Fitting a nanobody to a helical face of a tetratricopeptide repeat protein

The chemical problem at this site is a mixed surface. On the helices of our target, a tetratricopeptide repeat protein from Pseudomonadota, greasy side chains lie among amides and charges. A binder has to cover the former without burying the latter unpartnered. Every structure and outcome here is a computer prediction, untested at the bench.

The target sequence is: MDTLTHEQIKEFCQVGDGLLESGDYKAAIGQYNLAWELIPEPKNNWEAATWELTAIGDACFLGGFFISAKESLEYAMTCPDAIGNPFLHLRLGQALYERGETDRAADVLM

The starting nanobody is: EVQLVESGGGLVQAGGSLRLSCVASGIGYKMYVMAWYRQPPGNERDWVATIDDKRTRYADSVKGRFTVSRDNAKNTLYLQMNSLEPEDTATYYCWDAVDKIWGQGTLVTVSS

Modelled complex:
Amino acid sequence: MDTLTHEQIKEFCQVGDGLLESGDYKAAIGQYNLAWELIPEPKNNWEAATWELTAIGDACFLGGFFISAKESLEYAMTCPDAIGNPFLHLRLGQALYERGETDRAADVLM
Amino acid sequence: EVQLVESGGGLVQAGGSLRLSCVASGIGYKMYVMAWYRQPPGNERDWVATIDDKRTRYADSVKGRFTVSRDNAKNTLYLQMNSLEPEDTATYYCWDAVDKIWGQGTLVTVSS
């Protein structure tokens, strides 16, 4: 990933972070999705993929979009440095619980 | 179902101007974060501009020449392109970054 692309991803993430702090969840999701689009293919080879999918999933969860939160966090779990990340396990478990998938939520939260 | 339809592309001489439109259809649809992308012939799709409720942002290659705007009452996104260069030749796409919906694209050709 070249330096210019990496800086652009960070800029979109910073804008998304500010929107998330102010409770503008859909706008935050949009900015994080812009960052996701910049990650070179195959996206799941990059640590940036883990960052973005986690940010997307978190923003979706806080905004009450639990299907999207689950999907983003499940994908993040397959990306670099995800295994053993307690925040990913917690947030995915919460999203699964909100969707009524309690057996899967318990498995993720163990 | 929401669809995005771009229009306004065409052939223009270098130094010229063009305005692209992107109309969204769908009951209850609302624009939050919208973007323009372009795909030059034989190249990958590149980000051009983004608009949300608070700001607009531009790729360095188009700053000062392109202006993104929108009319929320008409669910229409615009791209005003001035001082066009042959390197601006591409298929231009609008994108809803929240719902992840792409338009079909409109071709812009800038000749010398």
């Amino acid at each position: 990933m070249d330096t210019l692309t990496h800086e652009q991803i960070k800029e979109f993430c910073q804008v998304g972070d500010g929107l998330l702090e102010s409770g503008d969840y859909k706008a935050a999701i949009g900015q994080y999705n812009l960052a996701w689009e910049l990650i070179p293919e195959p996206k799941n080879n990059w640590e940036a993929a883990t960052w973005e999918l986690t940010a997307i999933g978190d923003a979706c969860f806080l905004g009450g979009f639990f299907i999207s939160a689950k999907e983003s966090l499940e994908y993040a779990m397959t990306c670099p440095d995800a295994i053993g990340n307690p925040f990913l396990h917690l947030r995915l478990g919460q999203a699964l619980y909100e969707r009524g998938e309690t057996d899967r939520a318990a498995d993720v939260l163990m | 179902e929401v669809q995005l339809v771009e229009s306004g592309g065409g052939l223009v001489q270098a130094g010229g101007s063009l305005r692209l439109s992107c109309v969204a259809s769908g009951i209850g649809y609302k624009m939050y974060v919208m973007a323009w992308y372009r795909q030059p012939p034989g190249n990958e799709r590149d980000w051009v501009a983004t608009i949300d409720d608070k700001r607009t942002r531009y790729a360095d290659s188009v700053k000062g020449r392109f202006t993104v705007s929108r009319d929320n009452a008409k669910n229409t996104l615009y791209l005003q392109m001035n001082s066009l260069e042959p390197e601006d030749t591409a298929t231009y796409y609008c994108w809803d970054a929240v719902d992840k919906i792409w338009g079909q694209g409109t071709l812009v050709t800038v000749s010398s």

Numbering runs sequentially along each chain, with no antibody scheme. The target offers hydrophobic F12, V15, L19, A27 and L34, a flat spot at G30, the amides Q31 and N33, and charged E11, D24, K26 and E37. Each mutant alters the binder and is compared with the running best, initially the starting design.

1. With T50R in CDR2 and W95F in CDR3, predicted affinity is lower. Arginine keeps threonine's contact with the target's L34, reaches its F12 and hydrogen bonds to its Q31. Phenylalanine also touches L34 but gives up tryptophan's contacts with the target's N33 and E37, while the binder's K54 leaves the target's L19. Either substitution could be responsible.

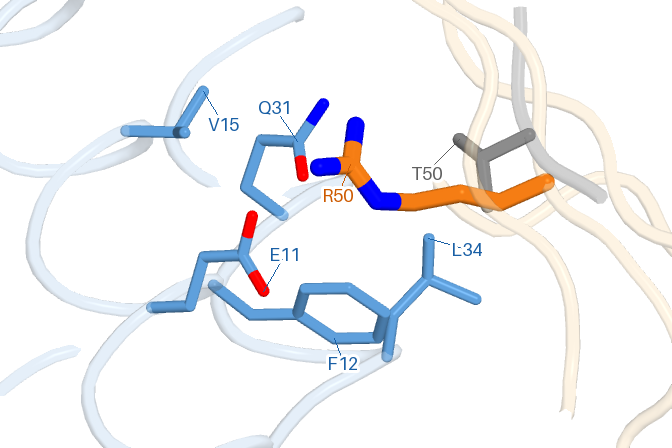
T50R is shown near the target's F12, Q31 and L34, with the old side chain gray, the new one orange and target residues blue, as in all the close-ups. Dashes in these pictures mark polar contacts in a single prediction; only those that persist from model to model count as bonds in the text.

2. T50N on its own gives higher predicted affinity and becomes the running best. Both side chains rest against the target's L34, so the contacts do not explain the gain. An amide may simply suit a spot so close to the target's polar Q31.

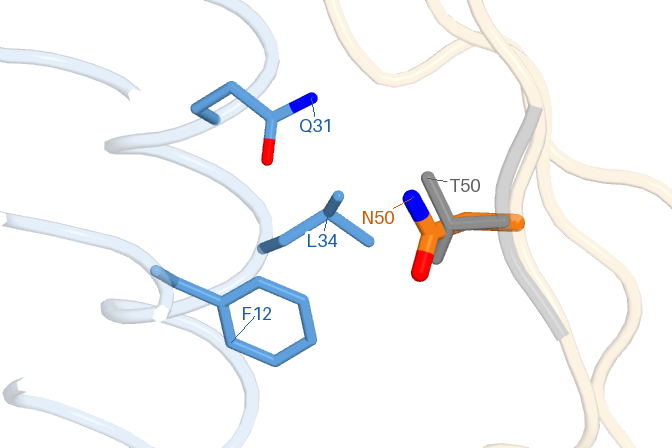
T50N is shown with the target's F12, Q31 and L34.

3. Pairing N50K with R55K, both in CDR2, makes predicted affinity much lower. Lysine 50 adds to the contact with the target's L34 by reaching F12 and hydrogen bonding to Q31, whereas lysine 55 loses arginine's hold on the target's V15. Placing a charge between hydrophobic groups at position 50 may cost more than the hydrogen bond repays, though the substitutions are not tested apart.

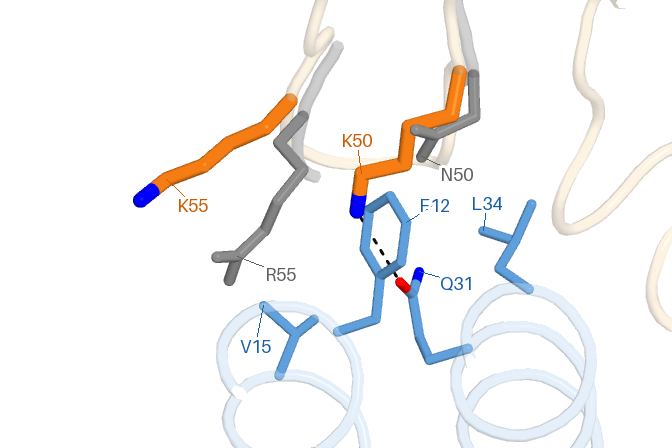
N50K and R55K are shown with the target's F12, V15, Q31 and L34.

4. Next come N50T and, in CDR3, K100L, and predicted affinity is lower. Position 50 still touches the target's L34, and leucine lies against the target's N33 as lysine did. Undoing the previous gain could account for the drop, so we learn little about leucine.

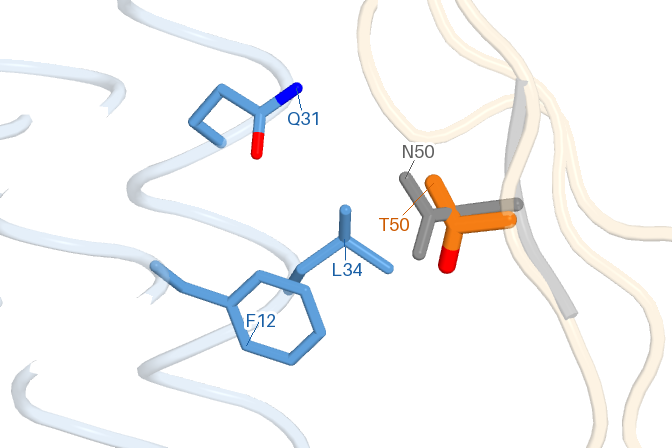
N50T is shown with the target's F12, Q31 and L34.

5. Predicted affinity is lower for N50F with R57D, also in CDR2. The new ring spreads from the target's L34 to its F12 and Q31. At position 57, arginine touched F12 and formed a salt bridge with the target's E11, and aspartate instead puts a negative charge beside that glutamate. Repulsion is a plausible cause, but the bulky ring may contribute.

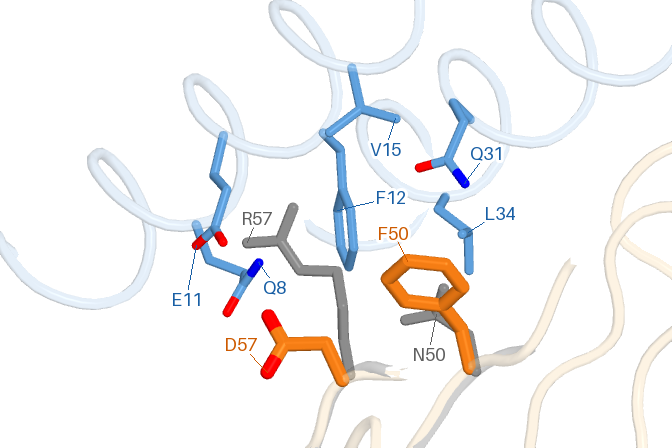
N50F and R57D are shown with the target's E11, F12, Q31 and L34.

6. Y32D in CDR1, together with K100R, leaves predicted affinity lower. Tyrosine lay against the target's K26, while aspartate only grazes K26 and A27 and forms no salt bridge despite its opposite charge. Arginine preserves lysine's contact with the target's N33, which makes the lost ring the likelier explanation.

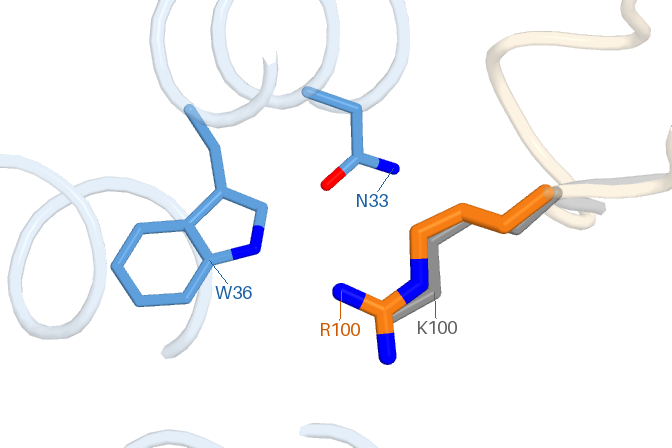
K100R is shown with the target's N33 and W36.

7. Replacing two CDR2 arginines, R55S and R57Q, yields higher predicted affinity, and both are carried forward. Serine merely brushes the target's V15 and Q31, where arginine sat against V15. Glutamine stays on the target's F12 but gives up the salt bridge to E11. The thinner contacts do not explain the gain, although neutral side chains may be cheaper to desolvate beside this hydrophobic patch. The credit belongs to the pair.

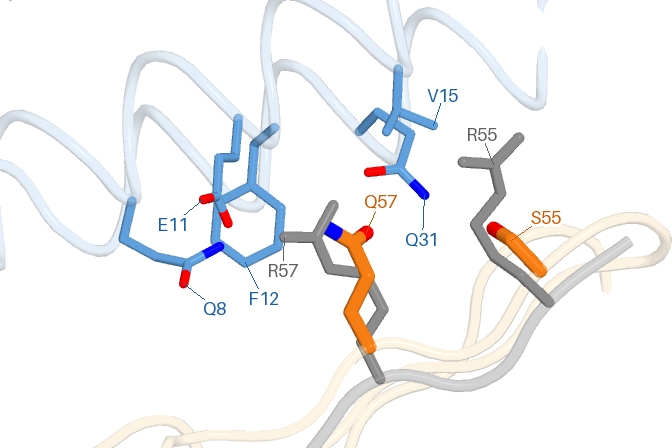
R55S and R57Q are shown with the target's E11, F12, V15 and Q31.

8. N50T, now alone, brings lower predicted affinity. Position 50 again touches the target's L34 either way, and the binder's A97 gains a contact there too. The contacts give no reason for the loss, but asparagine has now beaten threonine in different backgrounds.

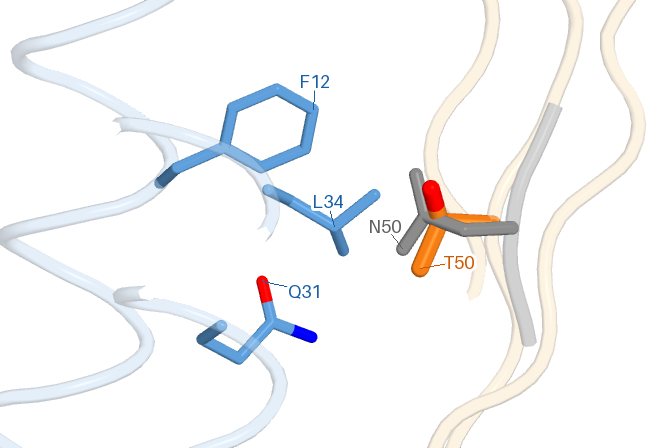
N50T is shown with the target's F12, Q31 and L34.

9. With S55H and W95L, predicted affinity is about the same, and the running best stands. Histidine settles against the target's V15 and L19, engaging more than serine did. Leucine only skims the target's L34, whereas tryptophan covered N33, L34 and E37. A gain may offset a loss, or neither position may matter much.

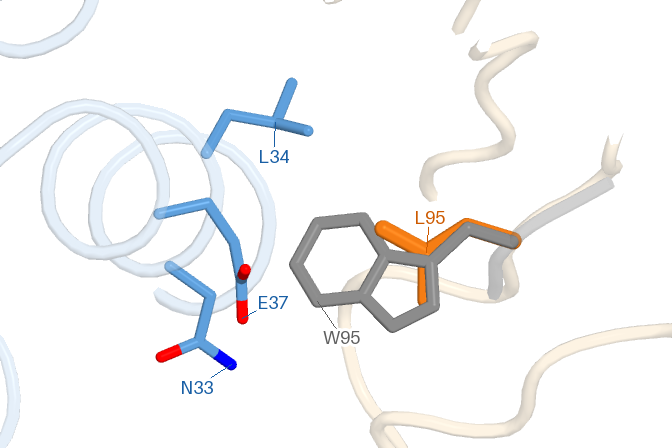
W95L is shown with the target's N33, L34 and E37.

10. For K54Y in CDR2 with A97N in CDR3, predicted affinity is far lower. Lysine had formed a salt bridge with the target's D24, and alanine had nestled against its G30 with a backbone hydrogen bond to N33. The mutant cannot be placed reliably, so its contacts are unknown. Tyrosine cannot supply the charge, and asparagine may crowd a tight spot; either could matter.

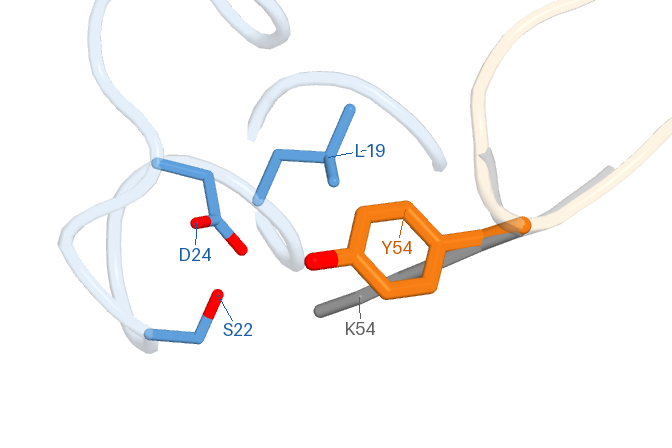
K54Y is shown with the target's L19, S22 and D24, the mutant being laid onto the earlier design's pose.

11. Combining V33S in CDR1 with W95H also gives far lower predicted affinity. The binder's valine had covered the target's A27 and G30, and its tryptophan the target's N33, L34 and E37, but now no trustworthy arrangement emerges. Since a leucine at 95 was tolerated, suspicion falls on losing valine's hydrophobic cover, without clearing histidine.

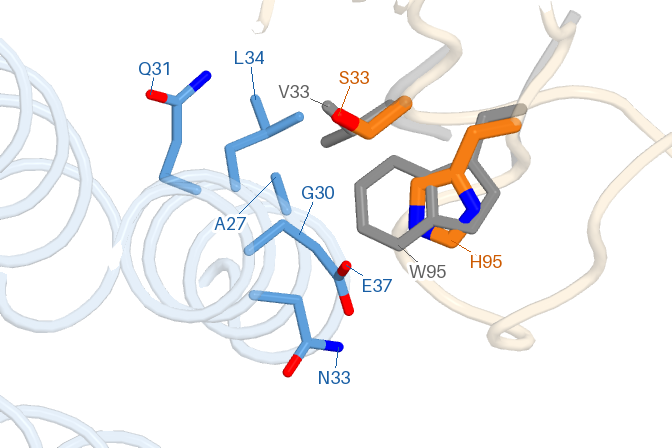
V33S and W95H are shown with the target's A27, G30, N33, L34 and E37.

12. D52I and K54R, both in CDR2, send predicted affinity much lower. Isoleucine presses against the target's Q31, where aspartate made a hydrogen bond. Arginine keeps the positive charge yet loses the salt bridge to the target's D24 and finds no lasting partner. The cost may come from covering an amide with hydrocarbon, from losing the ion pair, or both.

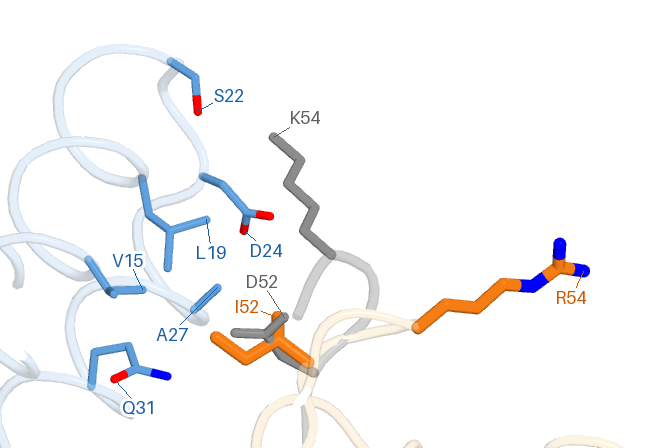
D52I and K54R are shown with the target's L19, D24 and Q31.

13. Predicted affinity is far lower with A97I alone. Alanine fitted against the target's G30 while its backbone bonded to N33, and with isoleucine the complex has no dependable geometry. Glycine lets a partner come very close to the helix, so a large side chain probably holds the loop too far away.

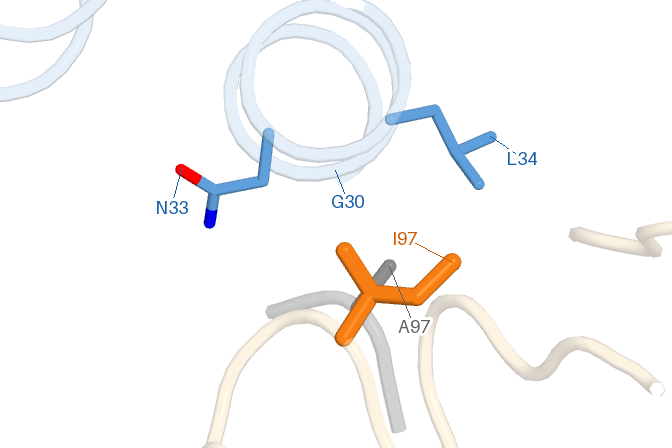
A97I is shown with the target's G30, N33 and L34.

14. D52G with A97T gives higher predicted affinity, and this mutant becomes the running best. Glycine gives up the hydrogen bond to the target's Q31, and the binder's V33 slips off the target's G30. Threonine retains alanine's contacts, touches the target's L34 and adds a hydrogen bond to the backbone of G30. It is smaller than isoleucine, with a hydroxyl that can reach the helix, which may explain the fit. Removing aspartate's charge could help too, so neither gets sole credit.

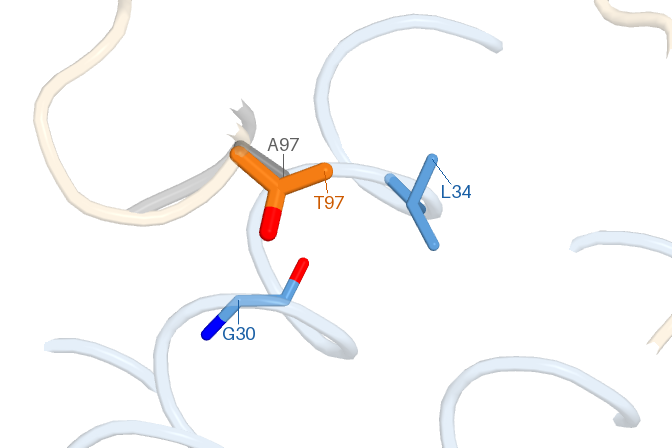
A97T is shown with the target's G30 and L34.

15. Y32G results in lower predicted affinity. Without the ring, position 32 no longer meets the target's K26. The binder's V98 also loses K26, and its K54 loses the salt bridge to the target's D24. Tyrosine therefore seems to steady the neighboring loops as well as making its own contact, consistent with the drop seen with Y32D.

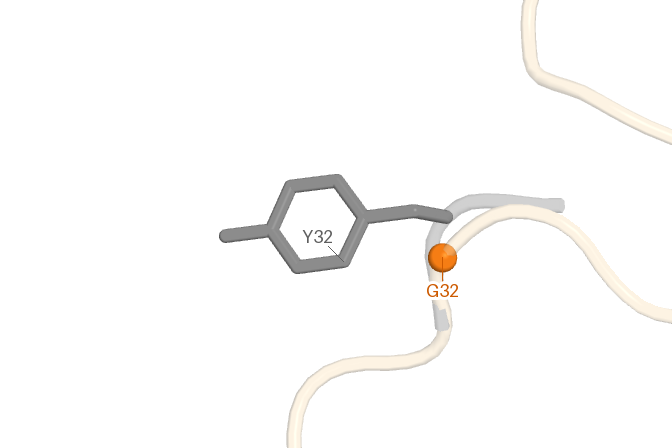
Y32G is shown with the old binder laid onto the new pose and no target residue near enough to draw.

16. After W95T, predicted affinity is essentially unchanged, and the running best is kept. Threonine makes none of tryptophan's contacts with the target's N33, L34 and E37, while the binder's V33 regains the target's G30. In this background the large ring appears dispensable, for all the surface it covers.

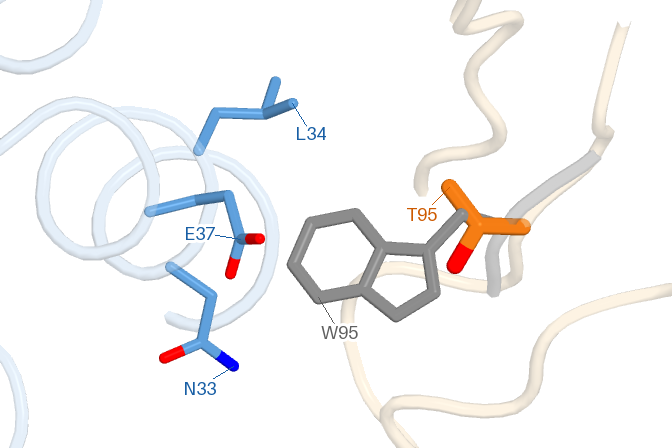
W95T is shown with the target's N33, L34 and E37.

The overall best is mutant 14, carrying T50N, D52G, R55S, R57Q and A97T. Its predicted affinity is far higher than that of the starting design, and its interface is modelled with confidence.

Its sequence is: EVQLVESGGGLVQAGGSLRLSCVASGIGYKMYVMAWYRQPPGNERDWVANIGDKSTQYADSVKGRFTVSRDNAKNTLYLQMNSLEPEDTATYYCWDTVDKIWGQGTLVTVSS

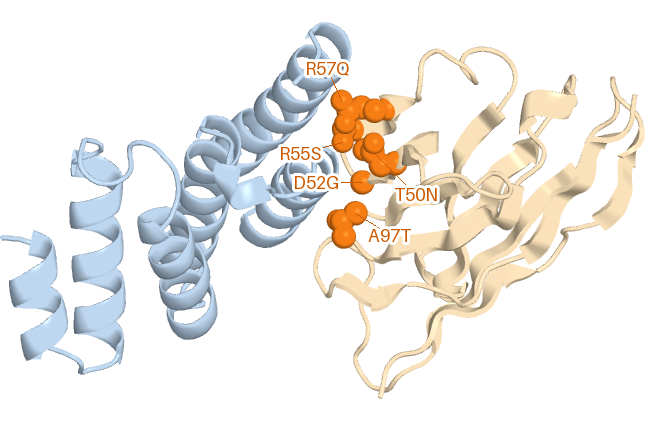
The whole final complex is shown with the target pale blue, the binder pale orange and the side chains that differ from the start as orange spheres.

So what does this target want? At the center, the predictions favor neutral, modestly sized polar groups. In the final model, the binder's N50 and Q57 both hydrogen bond to the target's Q31 while resting on L34 and F12, respectively. The binder's T97 fits closely against the target's G30 and bonds to it and to N33. Small residues at binder positions 52 and 55 accompany these gains, though neither is tested alone.

Around that center, the predictions favor keeping the binder's Y32 against the target's K26, its V33 over A27, and its K54 paired with D24, although the evidence for the latter two comes from paired substitutions. Framework residues Y37 and W47, never varied, cover the target's L34 and F12. Binder position 95 can do without its tryptophan.

The predictions disfavor bulk at binder position 97 and loss of the ring at 32. Less certainly, they warn against long charged or aromatic side chains at 50, a large hydrophobe at 52, and an acid facing the target's E11. On this surface, close fit and well-matched polarity appear to count for more than simply adding contacts.